# Side-chain changes in a minibinder against an archaeal flavodoxin domain

The target is a flavodoxin domain-containing protein from unclassified Euryarchaeota: MKTLIVYDSKHGSTEKICNWIKEGIGDADICNVNNVSSLNYDLILVGSPIYFGKPLKSVISFLDDKRDELKNKRIIPFVVCIRNGKKYLSKLKKFIPNAEDGKIFRGRFLFHKLNKEECINFGRMMK

The starting design is a 64-residue helical minibinder: SEEEEKVKELAKKAVKAAEKQPNSDEADIALSALIEVKKNPKARKVLEAFIKGESKEEIYKIFQ

Folding the sequences together gives this model.
């Protein structure tokens, strides 16, 4: 299975999460939305932090630009947010009509740290 | 510093207000703004607008 993890990140947390997901998968490509050269993959994970109540514009633009190519792909979205992840995952999925049920990761905030093992376990499930 | 203490007090008020509104878009935006409040003066304005009870539309205008 050939897997691509596509993301953008504002403060680095989403980038760390992508690397830990890859650690769980074992063999996956990670690419920022601005650097994607090929969507020829069996599985595509699409991730965004929630920044001021919205997924990053760069991620939304990527999804809009590649809509026709993505609609025939297996796509799993994920969001990184402080709370209300189901709402924000739903907002991201509006741009991915064929999305499978996605994943919600909690971002770093106050006393809360990123959960490395959760990310690795999510990657293992994608094998 | 006096500025840092003002930011801490603003953050405490915003977190307390957001906890009273677990399903509020405005509260989620305000909590997101806390990440940037030291570096982004618009983030401070978002927090103040939220604490005052301004609408989501007014808060979004702060970023235009």
């Amino acid at each position: 299975m050939k897997t691509l993890i596509v993301y953008d990140s504002k403060h680095g947390s989403t980038e760390k999460i992508c690397n830990w997901i890859k650690e769980g998968i074992g063999d996956a490509d990670i690419c920022n939305v601005n650097n994607v050269s090929s969507l020829n993959y069996d599985l595509i994970l699409v991730g965004s932090p929630i920044y001021f109540g919205k997924p990053l514009k760069s991620v939304i633009s990527f999804l809009d630009d590649k809509r026709d190519e993505l609609k025939n792909k297996r796509i799993i979205p994920f969001v990184v947010c402080i709370r209300n992840g189901k709402k924000y995952l739903s907002k991201l999925k509006k741009f991915i009509p064929n999305a499978e049920d996605g994943k919600i990761f909690r971002g770093r905030f106050l006393f809360h740290k990123l959960n490395k093992e959760e990310c690795i376990n999510f990657g293992r499930m994608m094998k | 510093s006096e500025e840092e203490e003002k930011v801490k007090e603003l953050a405490k008020k915003a977190v307390k207000a957001a906890e009273k509104q677990p399903n509020s878009d405005e509260a989620d935006i305000a909590l997101s703004a806390l990440i940037e409040v030291k570096k982004n003066p618009k983030a401070r304005k978002v927090l103040e607008a939220f604490i005052k009870g301004e609408s989501k539309e007014e808060i979004y205008k702060i970023f235009q």

The target site combines an aromatic patch (Tyr51 and Phe52, near Lys10 and His11), hydrophobic residues (Ile82, Phe109 and Leu110) and a basic, polar region (Arg83, Asn84, Lys87 and Tyr88). The binder's second helix makes most of the contacts. All structures and effects described here come from computation, not experiment. Each design modifies the best design so far and is compared with it, and residues belong to the binder unless assigned to the target.

## Ala18Asp and Glu36Phe

Together, Ala18Asp and Glu36Phe are predicted to weaken binding. No reliable complex emerges, so only the original contacts are known: Ala18 forms a backbone hydrogen bond with target Arg83, and Glu36 hydrogen-bonds to target Tyr51, which phenylalanine's side chain cannot do.

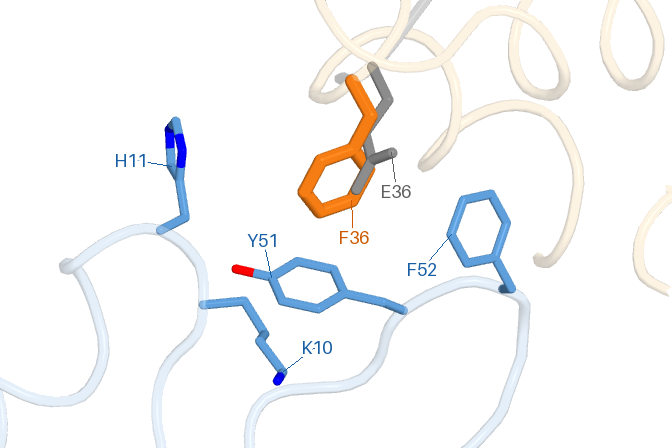
Glu36Phe near target His11 and Tyr51, with the old side chain gray, the new one orange and target residues blue. These views use one predicted model apiece and draw its polar contacts as dashes; the discussion ignores those that don't recur across predictions.

## Glu36Lys, Tyr60Phe and Phe63Met

The combination of Glu36Lys, Tyr60Phe and Phe63Met is predicted to be deleterious, and its placement is uncertain. Lysine may be repelled by target Lys10, while methionine replaces a ring lying against target Phe52. Tyr60 had made only marginal contact.

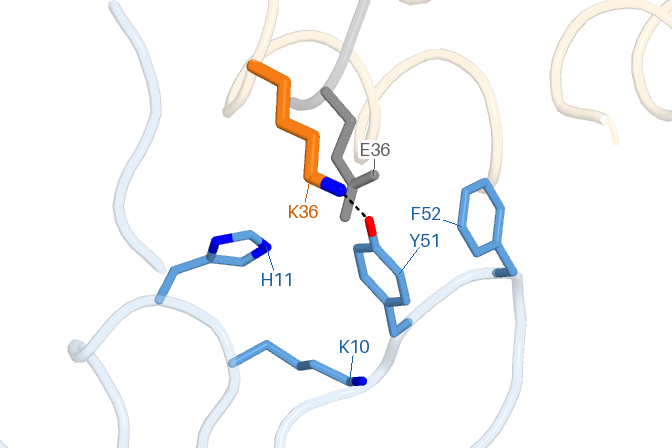
Glu36Lys beside target Lys10, His11 and Tyr51.

## Ala18His and Ile29Val

Weaker binding is predicted for Ala18His with Ile29Val, and the model cannot place the binder reliably. Histidine adds bulk at the end of helix 1, and valine may cover target Phe52 less fully than isoleucine.

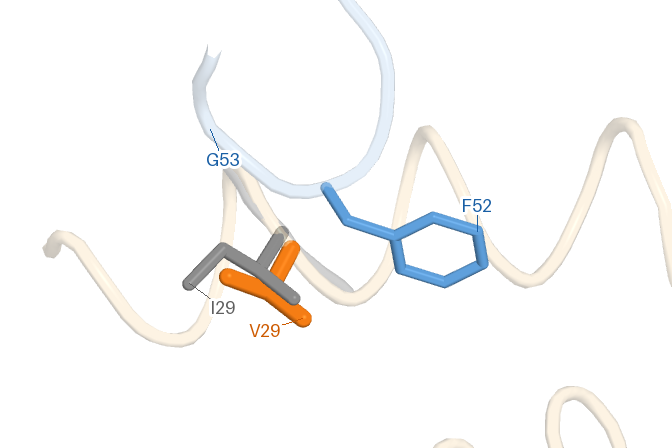
Ile29Val beside target Phe52 and Gly53.

## Leu34Ile and Ile59Leu

Leu34Ile and Ile59Leu are predicted to strengthen binding greatly, and both are carried forward. Residue 34 still rests on target Phe109, while residue 59, in helix 4, has no consistent target contact before or after. Ile35 now also reaches target Phe109, and Tyr60 hydrogen-bonds to the backbone of target Phe52. The swaps may subtly reseat the helices, though neither can be credited alone.

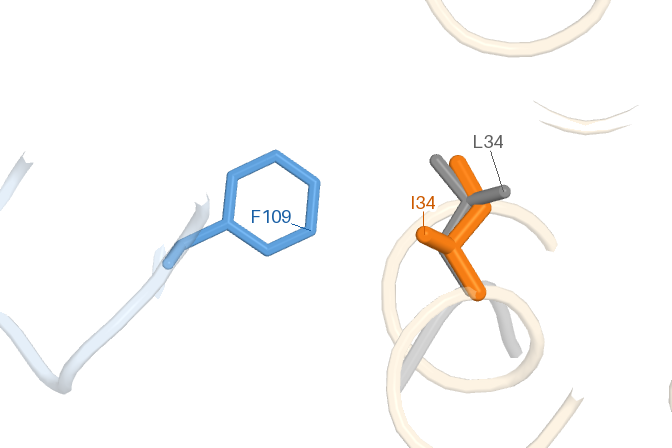
Leu34Ile against target Phe109.

## Ala18Met and Ala33Phe

Introducing Ala18Met and Ala33Phe is predicted to be strongly deleterious. No dependable arrangement is found. Ala33 lies directly against target Phe52, where a ring may be too large, and methionine could crowd the approach to target Arg83.

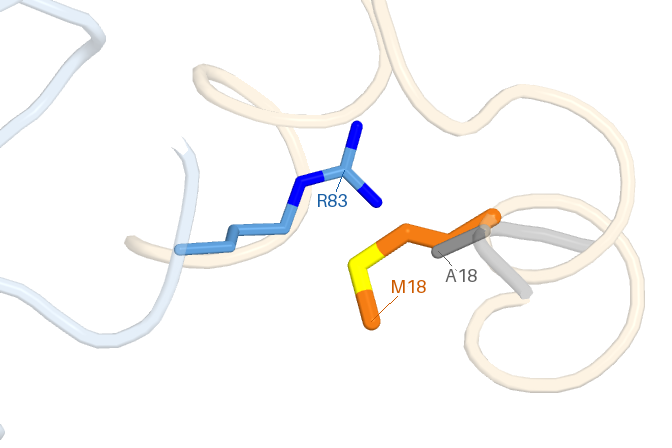
Ala18Met near target Arg83.

## Ile34Leu and Tyr60Leu

The reversion Ile34Leu, paired with Tyr60Leu, is predicted to weaken binding considerably. Leu34 still meets target Phe109, but Leu60 loses tyrosine's hydrogen bond to target Phe52 and its contact with target Lys54. Packing also lapses between Asp28 and target Arg83, Ile35 and target Phe109, and Phe63 and target Tyr51, suggesting a broadly looser fit.

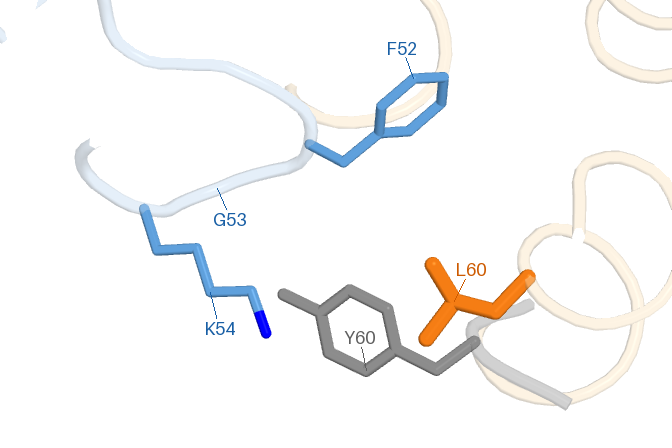
Tyr60Leu near target Phe52 and Lys54.

## Asp28Gly and Tyr60Lys

A large loss of binding is predicted for Asp28Gly with Tyr60Lys, which leave the complex poorly defined. Asp28 forms salt bridges with target Arg83 and Lys87 and hydrogen bonds with target Asn84 and Tyr88. Glycine removes the carboxylate behind this network, while Lys60 puts positive charge near target Lys54.

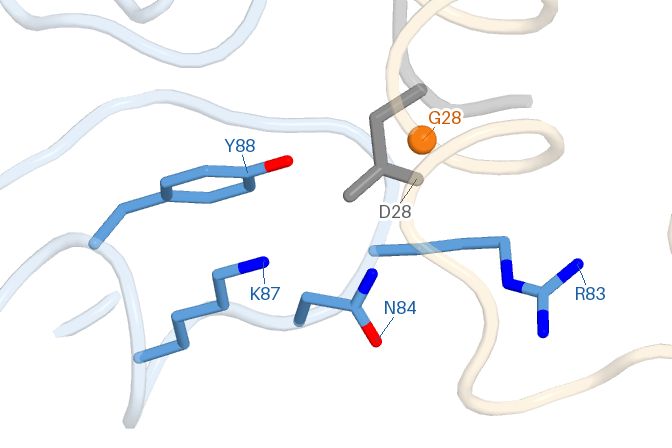
Asp28Gly among target Arg83, Asn84, Lys87 and Tyr88.

## Ile29Glu and Ser32Asp

Ile29Glu and Ser32Asp are together predicted to be highly deleterious, with no trustworthy docking. Both original residues lie against target Phe52, and Ser32 hydrogen-bonds to its backbone. Burying two carboxylates beside an aromatic ring is probably costly.

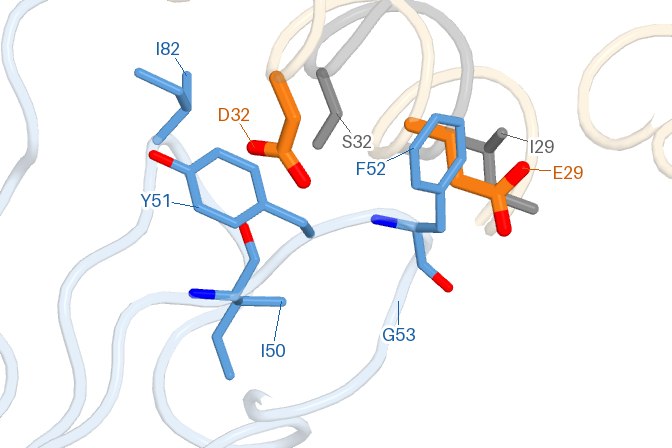
Ile29Glu and Ser32Asp around target Tyr51 and Phe52.

## Val15Lys and Ala27Asn

With Val15Lys and Ala27Asn, binding is predicted to weaken sharply, and the binder's position is unresolved. Val15 only grazes target Leu110, and Ala27 target Arg83, so these contacts explain little. Larger polar residues might disturb the binder's own packing.

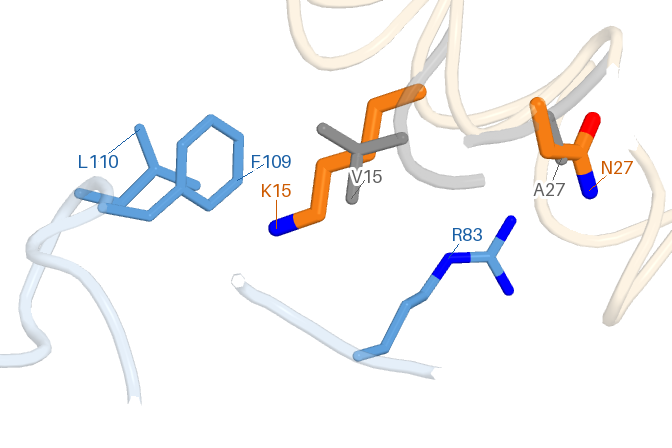
Val15Lys and Ala27Asn near target Arg83 and Leu110.

## Asp25Trp and Asp28Glu

The pair Asp25Trp and Asp28Glu is predicted to weaken binding severely, and yields no reliable complex. Tryptophan cannot replace the salt bridge from Asp25 to target Lys87. Glutamate preserves the charge at 28, but its extra methylene may displace the carboxylate from its partners.

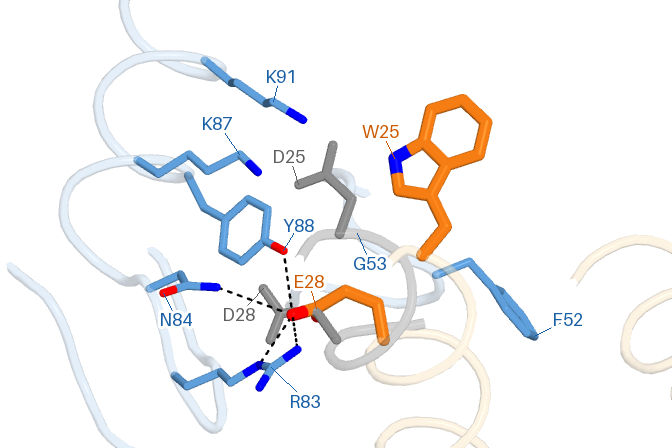
Asp25Trp and Asp28Glu facing target Arg83, Lys87 and Tyr88.

## Ala33Leu and Glu36Ile

Ala33Leu with Glu36Ile is predicted to be markedly deleterious. Leu33 still touches target Phe52 and Ile36 target His11, but the hydrogen bond from residue 36 to target Tyr51 disappears. Ser32 loses its hold on target Phe52, and Ile35 leaves target His11 and meets target Arg108. Although Val15 gains contact with target Leu110, the added bulk seems to shift helix 2 off the aromatic patch.

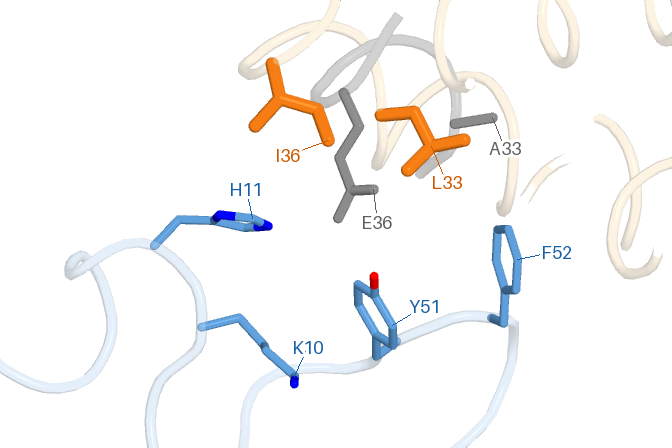
Ala33Leu and Glu36Ile beside target His11, Tyr51 and Phe52.

## Val15Ala and Asp28Asn

Much weaker binding is predicted for Val15Ala and Asp28Asn, and the interface cannot be modelled with confidence. Asparagine resembles aspartate in size but lacks the charge to pair with target Arg83 and Lys87. The shortened residue 15, near target Leu110, may also contribute.

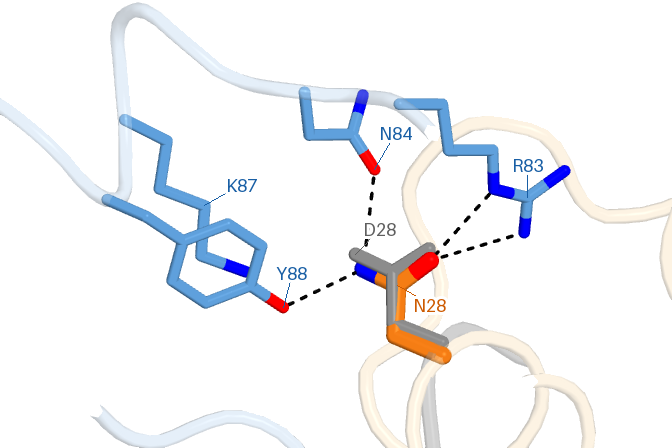
Asp28Asn among target Arg83, Asn84, Lys87 and Tyr88.

## Val37Ile, Tyr60Leu and Phe63Arg

Val37Ile, Tyr60Leu and Phe63Arg are jointly predicted to be beneficial, and all are retained. Residue 37 remains without steady target contact, Leu60 gives up tyrosine's hydrogen bond, and Arg63 lies against target Phe52 despite the like charge of target Lys10 nearby. Glu36 exchanges its contacts with target His11 and Tyr51 for a salt bridge to that lysine, while Ser32 and Ile35 settle against target Tyr51. This rearrangement may account for the gain. Tyr60Leu also appeared in a much weaker design, so the accompanying changes seem to matter.

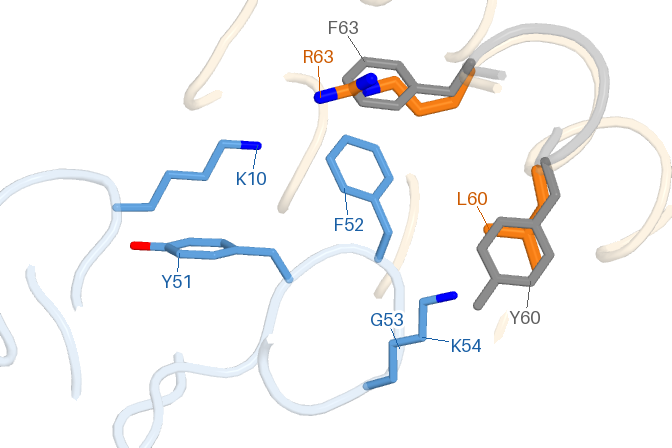
Phe63Arg and Tyr60Leu near target Lys10, Phe52 and Lys54.

## Ala27Ser and Ser32Gly

Combining Ala27Ser and Ser32Gly is predicted to weaken binding greatly and leaves the docking uncertain. Ala27 scarcely reaches target Arg83, whereas Ser32 fits against target Tyr51 and Phe52. Glycine removes its side chain and may also destabilize the helix.

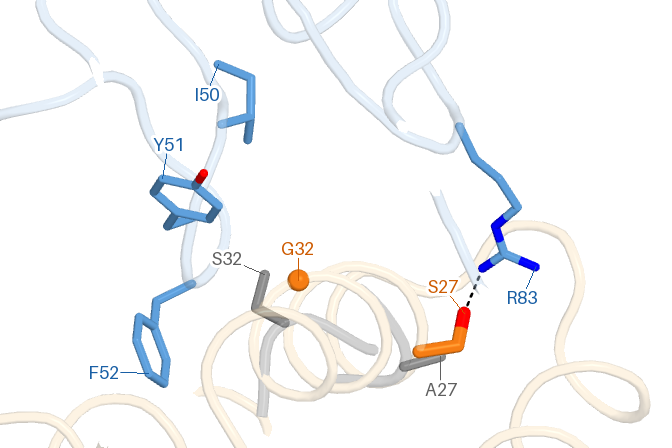
Ala27Ser and Ser32Gly near target Tyr51, Phe52 and Arg83.

## Glu19Arg and Asn23Leu

Glu19Arg and Asn23Leu are predicted to strengthen binding, and this becomes the best design so far. Arg19, in helix 1, gains a faint contact with target Leu110. In the following loop, Leu23 skims target Asn84 and Lys87 as asparagine did. Such light contacts do not explain the improvement.

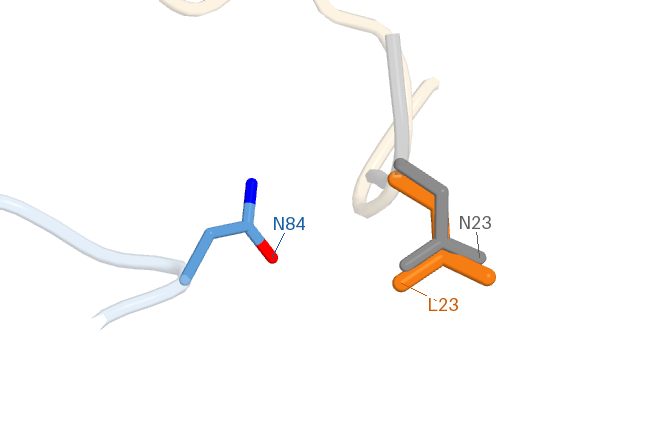
Asn23Leu near target Asn84.

## Arg19Glu and Ala33Ile

Arg19Glu with Ala33Ile is predicted to be strongly deleterious, with no well-defined complex. The reversion removes an arginine that only brushed target Leu110. Isoleucine, like the other large residues tried at 33, may crowd target Phe52.

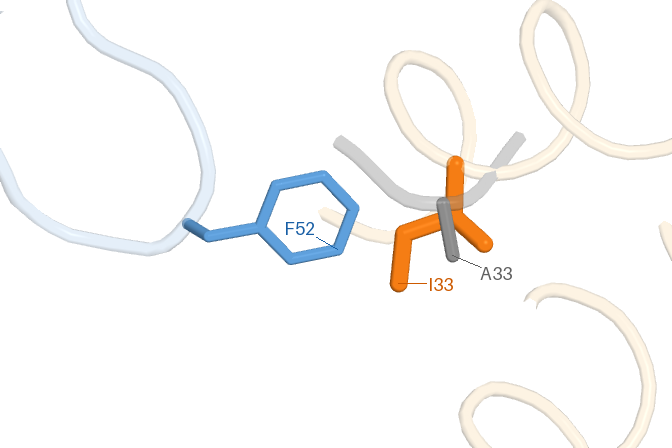
Ala33Ile beside target Phe52, with the variant laid onto the earlier design's pose.

## Ser24Gly, Glu36Gln and Arg63Phe

Binding is predicted to weaken substantially with Ser24Gly, Glu36Gln and Arg63Phe, and the binder is not reliably placed. Glutamine cannot form the salt bridge to target Lys10, and glycine may loosen the loop near target Arg83. Restoring Phe63 removes a like charge near target Lys10, but does not compensate.

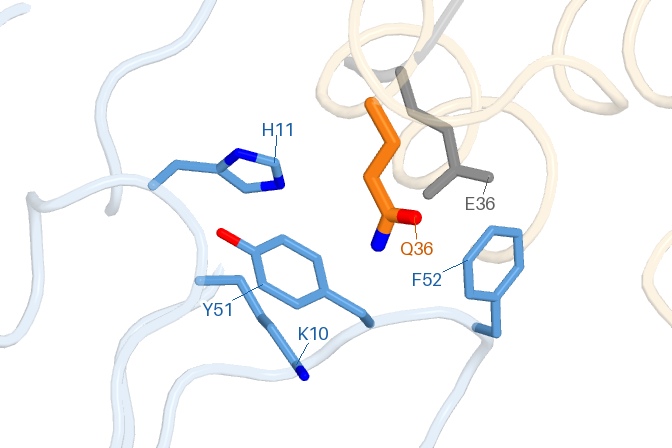
Glu36Gln near target Lys10, Tyr51 and Phe52.

## Ala18Asp, Leu31Asn and Leu60Met

Ala18Asp, Leu31Asn and Leu60Met are predicted to be highly deleterious, giving no dependable interface. Leu31 nestles among target Ile82, Arg83 and Phe109, a largely nonpolar setting that probably suits asparagine poorly. Ala18 is again enlarged beside target Arg83, while Leu60 had little contact to lose.

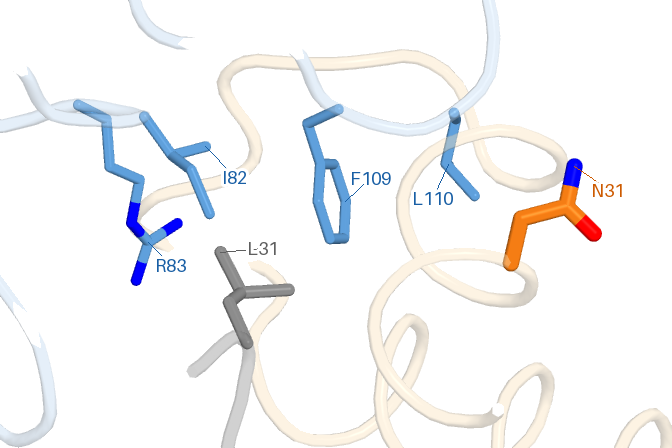
Leu31Asn among target Ile82, Arg83 and Phe109, with the variant laid onto the earlier design's pose.

## What the target wants from a binder

The best design overall carries Glu19Arg, Asn23Leu, Leu34Ile, Val37Ile, Ile59Leu, Tyr60Leu and Phe63Arg. It has a confidently modelled interface and is predicted to bind far more strongly than the start.

Its sequence is: SEEEEKVKELAKKAVKAARKQPLSDEADIALSAIIEIKKNPKARKVLEAFIKGESKEELLKIRQ

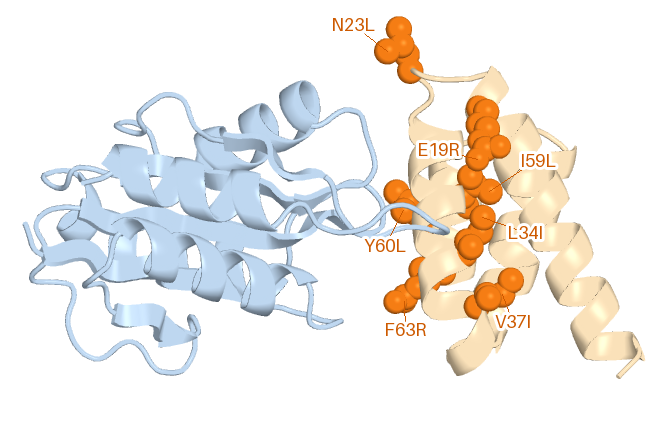
The final complex, with the target pale blue, the binder pale orange and side chains that differ from the start as orange spheres.

Because changes were always combined, preferences at single positions remain inferences. The predictions favor aspartates at 25 and 28 facing the target's basic region, supported by backbone hydrogen bonds from residues 18, 21 and 22 to target Arg83 and Asn84. They favor aliphatic residues at 31, 34 and 35 around target Phe109, and Val15 against target Leu110. Target Phe52 appears to want a close fit from Ile29 and the small Ser32 and Ala33, while glutamate at 36 can pair with target Lys10.

The changes to avoid, by these predictions, are enlarging Ala18 or Ala33, removing or lengthening the carboxylate at 28, replacing Ser32 or Glu36, and putting polar residues at 29 or 31. The predicted gains come with conservative or peripheral changes that leave these central residues in place.